Side-chain substitutions in a minibinder against ferredoxin-thioredoxin reductase

Target, the chloroplastic ferredoxin-thioredoxin reductase catalytic chain of green plants: MMSMASTTASPFCPSPMPRGRKCTVRVQAGAAGADASDKSLEIMRKFSEQYARRSNTFFCSEKSVTAVVIKGLADHKDQLGAPLCPCRHYDDKAAEVAQGFWNCPCVPMRERKECHCMLFLTPDNDFAGQDQAITLEEIKDATSKI

Starting minibinder, 65 residues: PPEELMEKFPADYEFAYFLMRVMREKGASFRMPLYYLSNVRREYPDDPEAQRFVDIMLERADEMQ

Predicted complex (target, then binder):
């Protein structure tokens, strides 16, 4: 339930206060929920660049696709503790995270270079672009209009 | 209707629709969203709701083109 996440603080230990209605309230003052999202965005951005280079794959010819997928990975990392693929339906996301098959880089990608989200595309794929790099600002710009 | 699709397959709906919008705004063919939808169909082979979802999204793609 959405309302359960608003502004509740745990008195159990000196852990950070829960986020409020705008996510900024759940963390201590200052670097609020935006910083947590930024940290996961940067982690997933760096991972994506490094994995594209290591796997000899390229980001999508449409950079907004790359941006949206990296944002989705970061959201799942924040919400689930793992970068579960953001472009699929799951009956039980916690169970899928525990199994790991669809945690990025997923088994199909690691074994066959098949990325359902079109984040990592082989050079011969019609939708592969020329880039293996994307900046944090590019991700924020492409996803800010959501 | 979009509400029903978003409740059952929210991530798949949002991503497919996003791809369709991007292609339409560029005046490009819908090869990319169709590629994604074919992957969705293959990933849920025993889920009749997922198959119906893909069918609906394919009709939506045809209408948007």
């Amino acid at each position: 339930m959405m309302s359960m996440a608003s502004t509740t603080a745990s008195p159990f230990c000196p852990s950070p206060m829960p986020r409020g209605r705008k996510c900024t309230v759940r963390v201590q003052a200052g670097a609020a929920g935006a910083d947590a999202s930024d940290k996961s965005l940067e982690i997933m951005r760096k991972f994506s660049e490094q994995y594209a280079r290591r796997s000899n794959t390229f980001f999508c010819s449409e950079k907004s696709v790359t941006a949206v997928v990296i944002k989705g990975l970061a959201d799942h990392k924040d919400q689930l503790g793992a970068p579960l693929c953001p472009c699929r339906h799951y009956d039980d996301k916690a169970a899928e995270v525990a199994q790991g098959f669809w945690n990025c880089p997923c088994v199909p990608m690691r074994e066959r270079k098949e990325c359902h989200c079109m984040l990592f595309l082989t050079p011969d794929n019609d939708f592969a672009g020329q880039d293996q790099a994307i900046t944090l600002e590019e991700i924020k710009d492409a996803t800010s209009k959501i | 209707p979009p509400e029903e699709l978003m409740e059952k397959f929210p991530a798949d709906y949002e991503f497919a629709y996003f791809l369709m919008r991007v292609m339409r705004e560029k005046g490009a063919s819908f090869r990319m969203p169709l590629y994604y939808l074919s992957n969705v169909r293959r990933e849920y082979p025993d889920d009749p709701e997922a198959q119906r979802f893909v069918d609906i999204m394919l009709e939506r793609a045809d209408e948007m083109q």

The target site combines a hydrophobic helix face (Val65, Val68, Val69) with loops bearing Glu62, Cys87 to His89, His116 to Met118, Asp126 and Phe127. The binder meets it mainly through helices 2 and 3. All structures and binding changes are computed predictions, unconfirmed by measurement. Each candidate is built on and compared with the reference, the best design so far.

1. Swapping in Y36M is predicted to leave a much weaker binder. In helix 3, Tyr36 hydrogen-bonds to the backbone of target Cys87 and rests against target His116. Methionine has neither the hydroxyl nor the ring, which may explain why the candidate has no reliable binding mode.

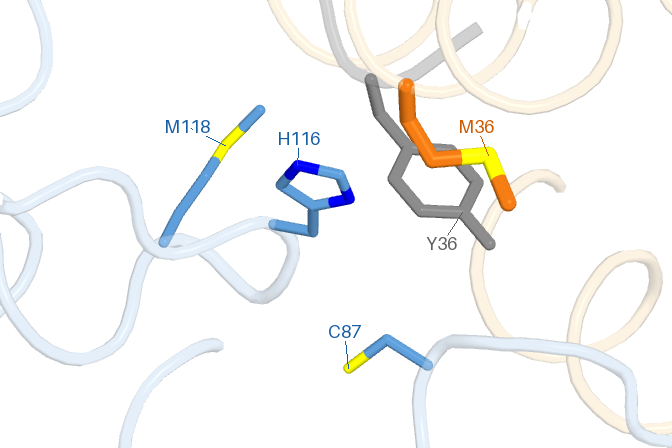
Y36M beside target Cys87, His116 and Met118, with the old side chain gray, the new one orange and target residues blue. Dashes in these pictures mark polar contacts in a single prediction; the discussion ignores those that don't recur across predictions.

2. Carrying F18M+Y35F, the binder is expected to bind far worse than the reference. Phe18 in helix 2 covers target Ser64, Val65 and Val68, while Tyr35 in helix 3 lies against target Met118 and Phe127. The candidate loses a ring and a hydroxyl and cannot be placed with confidence; the two effects are not separated here.

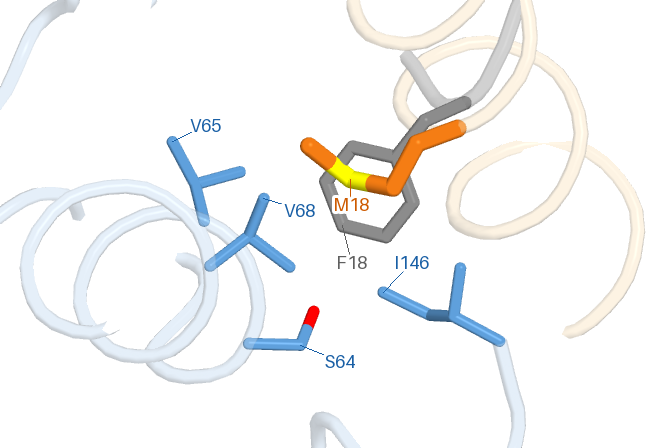
F18M with target Ser64, Val65, Val68 and Ile146.

3. If the binder takes on F15Y, its predicted engagement with the target is impaired. Phe15 in helix 2 sits among target Val65, Val69, Cys87 and Cys117. Tyrosine adds a hydrogen bond to the Cys117 backbone but loses Val65, suggesting that the bond does not repay the cost of fitting a hydroxyl into this nonpolar patch.

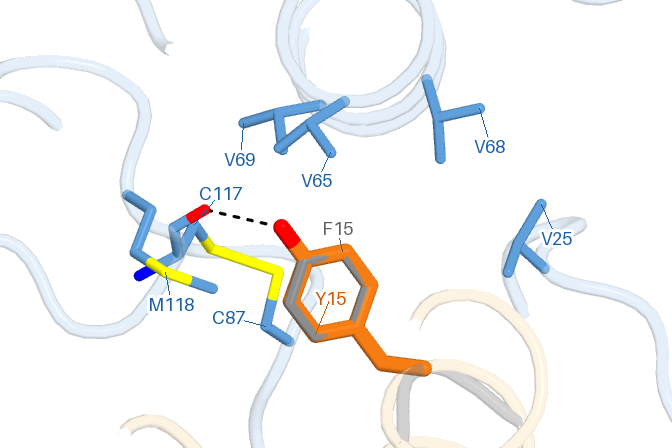
F15Y, with the old binder laid onto the new pose, among target Val25, Val65, Val68, Val69, Cys87, Cys117 and Met118.

4. With K26T in place, the modelled binder underperforms the reference. Lys26 in helix 2 lies along target Glu62 and forms a salt bridge with it. Short, neutral threonine only grazes that glutamate, so the lost reach and charge are the probable cause.

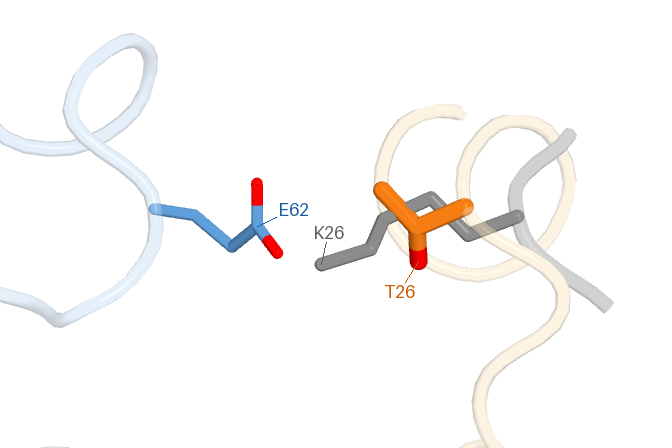
K26T with target Glu62.

5. V22A+K26S: a far worse binder by prediction. Val22 and Lys26, a turn apart in helix 2, both contact target Glu62. With both shortened and the charge removed, no dependable pose emerges. Reduced coverage of Glu62 is a plausible reason, although neither substitution is tested alone.

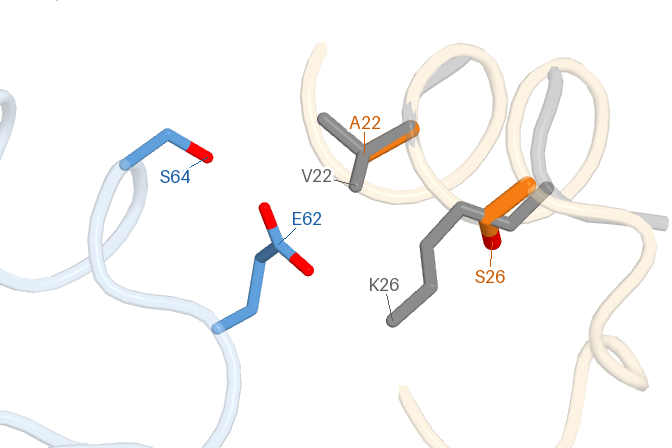
V22A+K26S, laid onto the earlier design's pose, with target Glu62 and Ser64.

6. The E43D+E49D candidate is expected to bind more tightly than the reference. In helix 3, Glu43 simply rests against target His116. Asp43 keeps that contact, hydrogen-bonds to the histidine and forms a salt bridge with target Arg88, while binder Phe15 loses target Val65. Position 49 in helix 4 has no persistent contact before or after. A better-placed carboxylate at 43 is a reasonable inference, but the gain belongs to the pair, and both are carried forward.

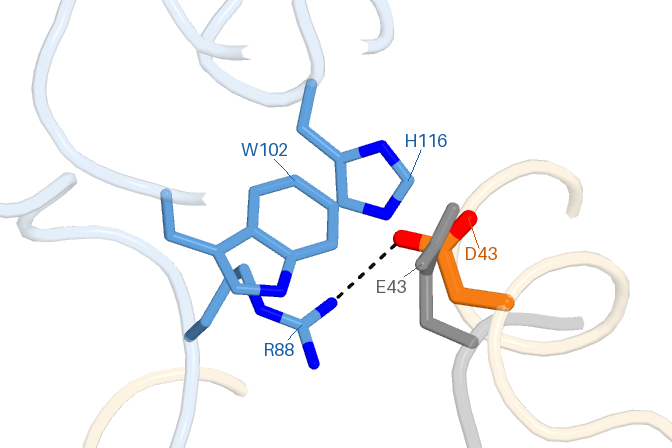
E43D with target Arg88, Trp102 and His116.

7. Swapping in F15S+F18L greatly weakens computed binding. In the reference, Phe15 contacts target Val69, Cys87, Cys117 and Met118, and Phe18 contacts target Ser64, Val65, Val68 and Ile146. Removing both rings strips much nonpolar surface from helix 2, perhaps explaining the absence of a credible complex.

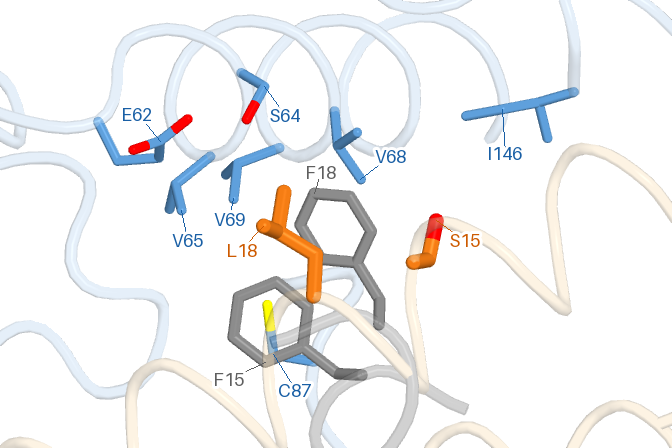
F15S+F18L with target Glu62, Ser64, Val65, Val68, Val69, Cys87 and Ile146.

8. Carrying R31D, the binder is predicted to bind worse than the reference. Arg31 in helix 3 forms a salt bridge with target Asp126 and leans on target Phe127. Aspartate retains only Phe127, and the pose shifts. The charge reversal removes an attraction and may add repulsion.

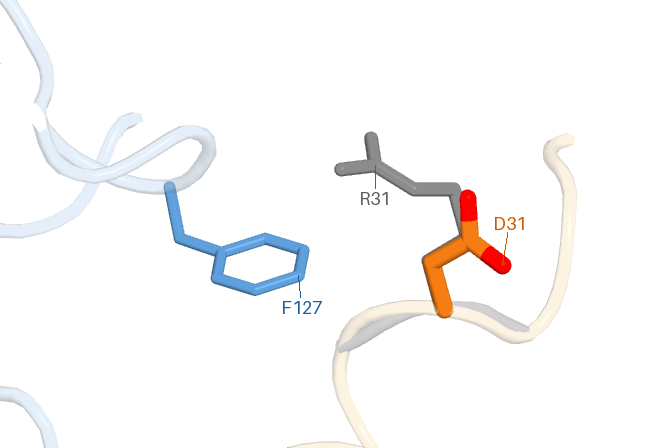
R31D, with the old binder laid onto the new pose, beside target Phe127.

9. If the binder takes on F18M alone, its engagement is expected to be severely impaired. Methionine still reaches target Val65 and Val68 but gives up Ser64 and Ile146. A flexible chain apparently cannot cover this surface as the broad ring does, which could also account for candidate 2.

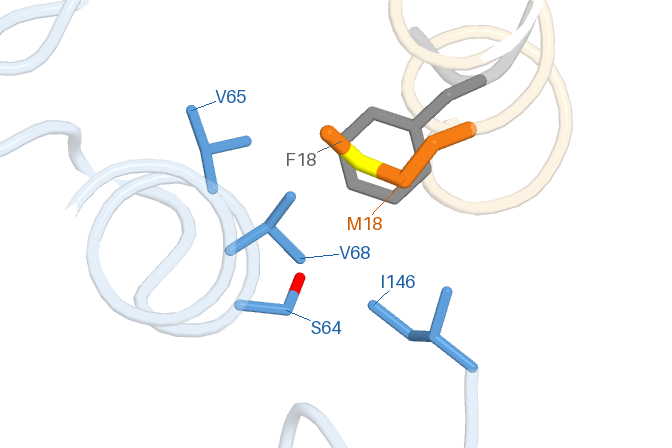
F18M with target Ser64, Val65, Val68 and Ile146.

10. With Y36Q in place, the modelled binder falls far short of the reference. Tyr36 supplies a hydrogen bond to the backbone of target Cys87, whereas the glutamine candidate has no trustworthy pose. An amide can also donate hydrogen bonds, so the reach and rigidity of tyrosine probably matter.

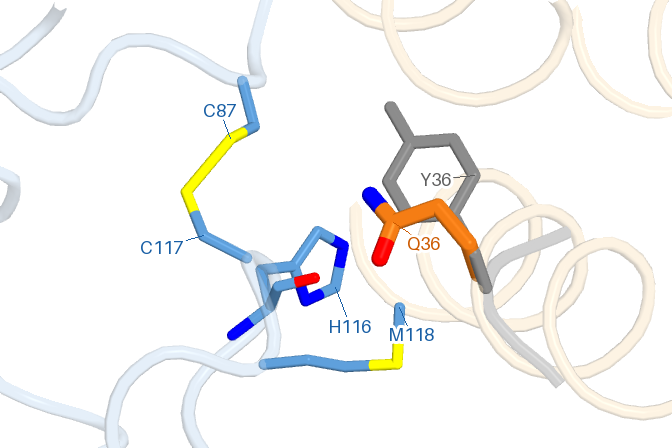
Y36Q, laid onto the earlier design's pose, with target Cys87, His116, Cys117 and Met118.

11. D12N: a better binder by prediction. Asp12 in helix 2 lies against target Arg88 and hydrogen-bonds to the His89 backbone. Asparagine keeps both contacts and adds a bond to the backbone of target Cys87, plausibly because its amide can donate a hydrogen bond where a carboxylate cannot. Nearby, binder Phe9 gains contact with His89 and binder Ala11 loses Arg88. D12N joins the reference.

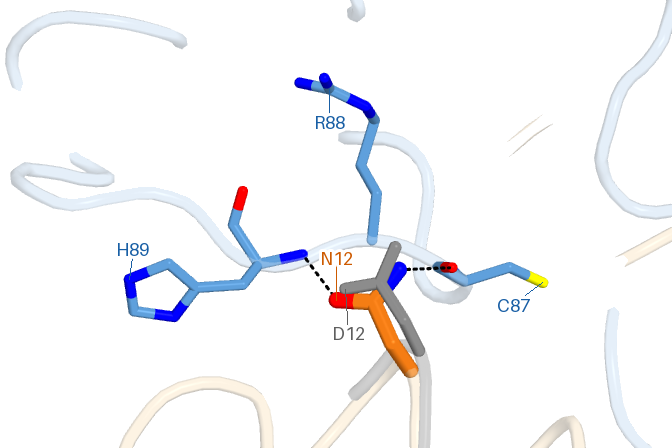
D12N with target Cys87, Arg88 and His89.

12. The A28I candidate is expected to bind about as well as the reference. Ala28, in a binder loop, makes no lasting target contact, and isoleucine only brushes target Glu62. The extra bulk seems to bury little surface and is not retained.

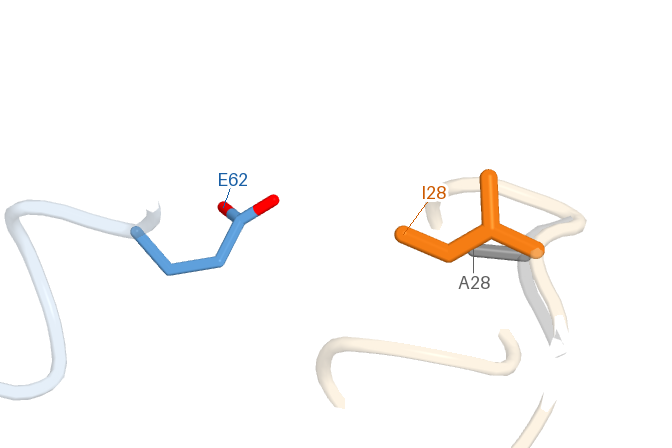
A28I, with the old binder laid onto the new pose, beside target Glu62.

13. Swapping in F15L is predicted to leave a much weaker binder. Phe15 here touches target Val68, Val69, Cys87, Cys117 and Met118, of which leucine keeps only Cys87. Binder Asn12 also loses its packing against target Arg88, and binder Leu19 loses target Val65 and Met118, although binder Asp43 gains packing against target His116. The ring appears both to fill its own site and to seat its neighbours.

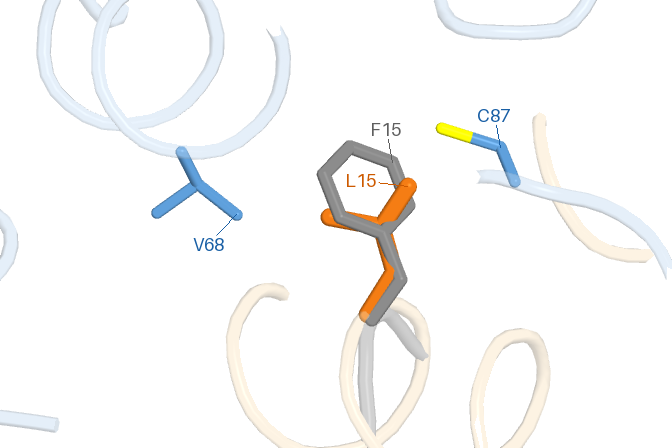
F15L, with the old binder laid onto the new pose, beside target Val68 and Cys87.

14. Carrying L19W+K26Q, the binder has far poorer computed binding than the reference. In helix 2, Leu19 fits against target Val65 and Met118, and Lys26 pairs with target Glu62. The candidate has no convincing placement. Tryptophan may crowd the interface and glutamine cannot form the salt bridge, but their shares of the loss are unknown.

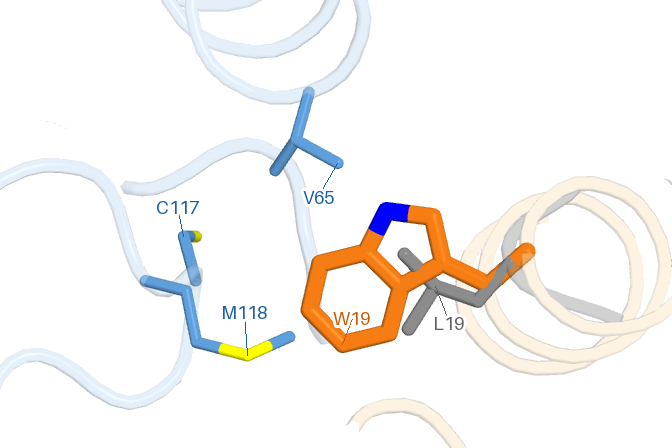
L19W, laid onto the earlier design's pose, with target Val65, Cys117 and Met118.

15. If the binder takes on Y36D, its predicted engagement is sharply impaired. Aspartate is much shorter than Tyr36 and lacks the hydroxyl available for bonding to the backbone of target Cys87. As with methionine and glutamine, the binding mode is unresolved, consistent with a need for a polar tip on a long, rigid side chain.

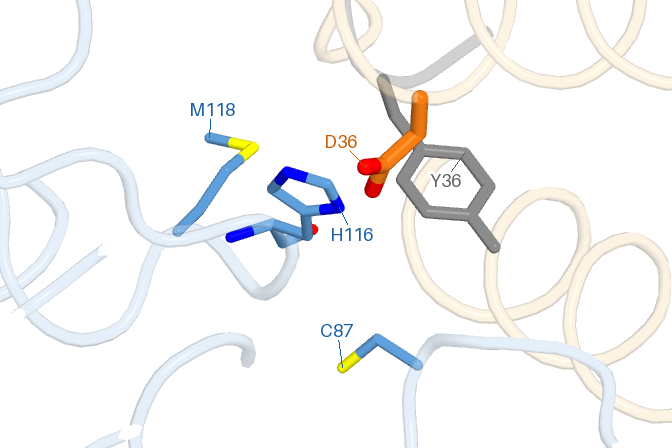
Y36D with target Cys87, His116 and Met118.

16. With P10R in place, the modelled binder outbinds the reference. Pro10, at the start of helix 2, has only marginal contact with target His89, and arginine has no sustained target contact. The contacts do not explain the gain. P10R is carried forward.

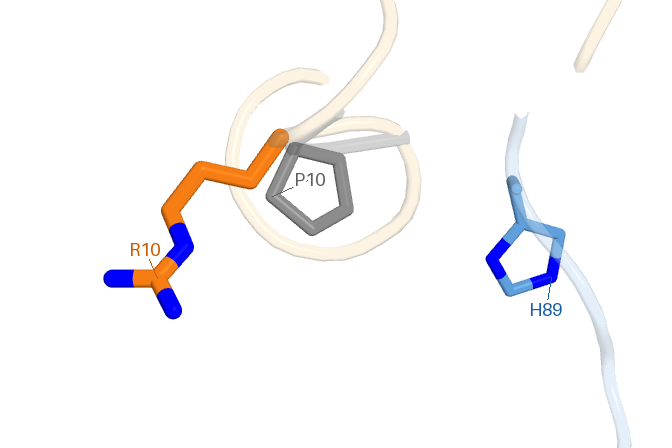
P10R with target His89.

17. D62E: essentially no change in predicted binding. Neither acid at this helix 4 position steadily engages the target, so lengthening the side chain at constant charge presumably matters little. The reference keeps Asp62.

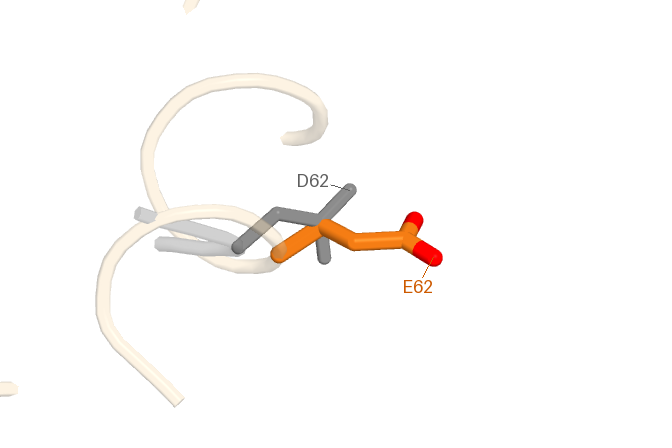
D62E, with no target residue close enough to be drawn.

18. The F9I candidate is expected to bind far less tightly than the reference. Phe9, in the loop before helix 2, rests against target His89, and isoleucine fails to hold that contact. A flat aromatic ring probably suits the histidine better than a shorter, branched side chain.

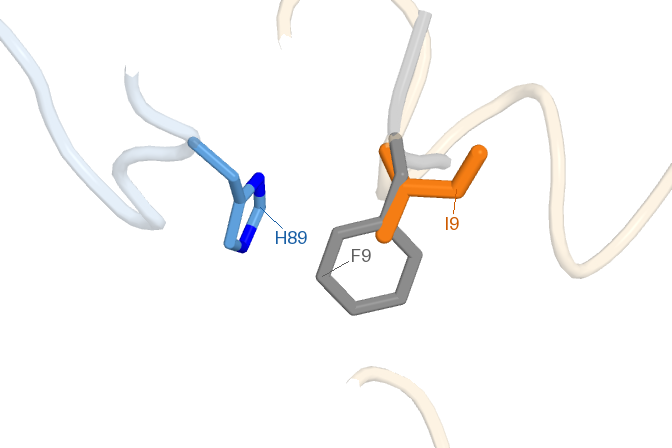
F9I with target His89.

The best design overall is candidate 16, which carries P10R+D12N+E43D+E49D. It is predicted to bind far better than the starting design, and its interface is modelled with confidence.

Final sequence: PPEELMEKFRANYEFAYFLMRVMREKGASFRMPLYYLSNVRRDYPDDPDAQRFVDIMLERADEMQ

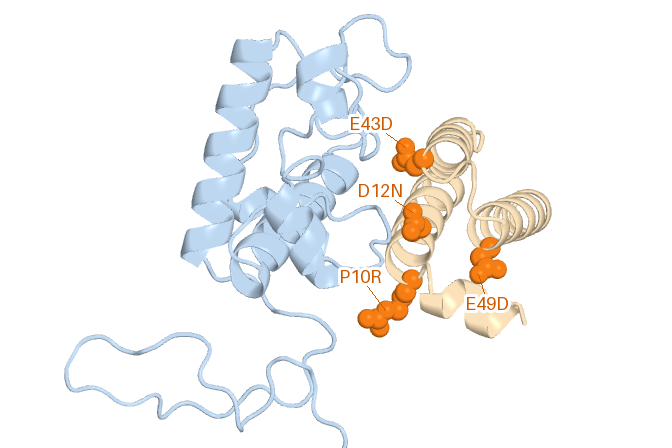
The final complex, with the target pale blue, the binder pale orange and side chains that differ from the start as orange spheres.

The predictions favor an aromatic core on the binder: Phe15 between the target's helix and its cysteine-bearing loops, Phe18 across that helix, Phe9 against target His89, and Tyr36 reaching the backbone of target Cys87. Binder Leu19, Met32 and Tyr35 add packing around target Met118, although their individual importance is untested.

Around this core, they favor matched polar groups. Binder Lys26 and Arg31 supply long, positive side chains for target Glu62 and Asp126, respectively, and binder Asn12 offers a neutral amide to the target backbone at Cys87 and His89. Binder Asp43, tested only together with Asp49, links target Arg88 and His116. Arg10 is favored without an evident contact, while the substitutions tried at binder positions 28 and 62 make little difference. The changes to avoid are replacing the core rings with nonaromatic side chains, adding a hydroxyl at position 15, and removing or reversing the positive charges that face the target's acids.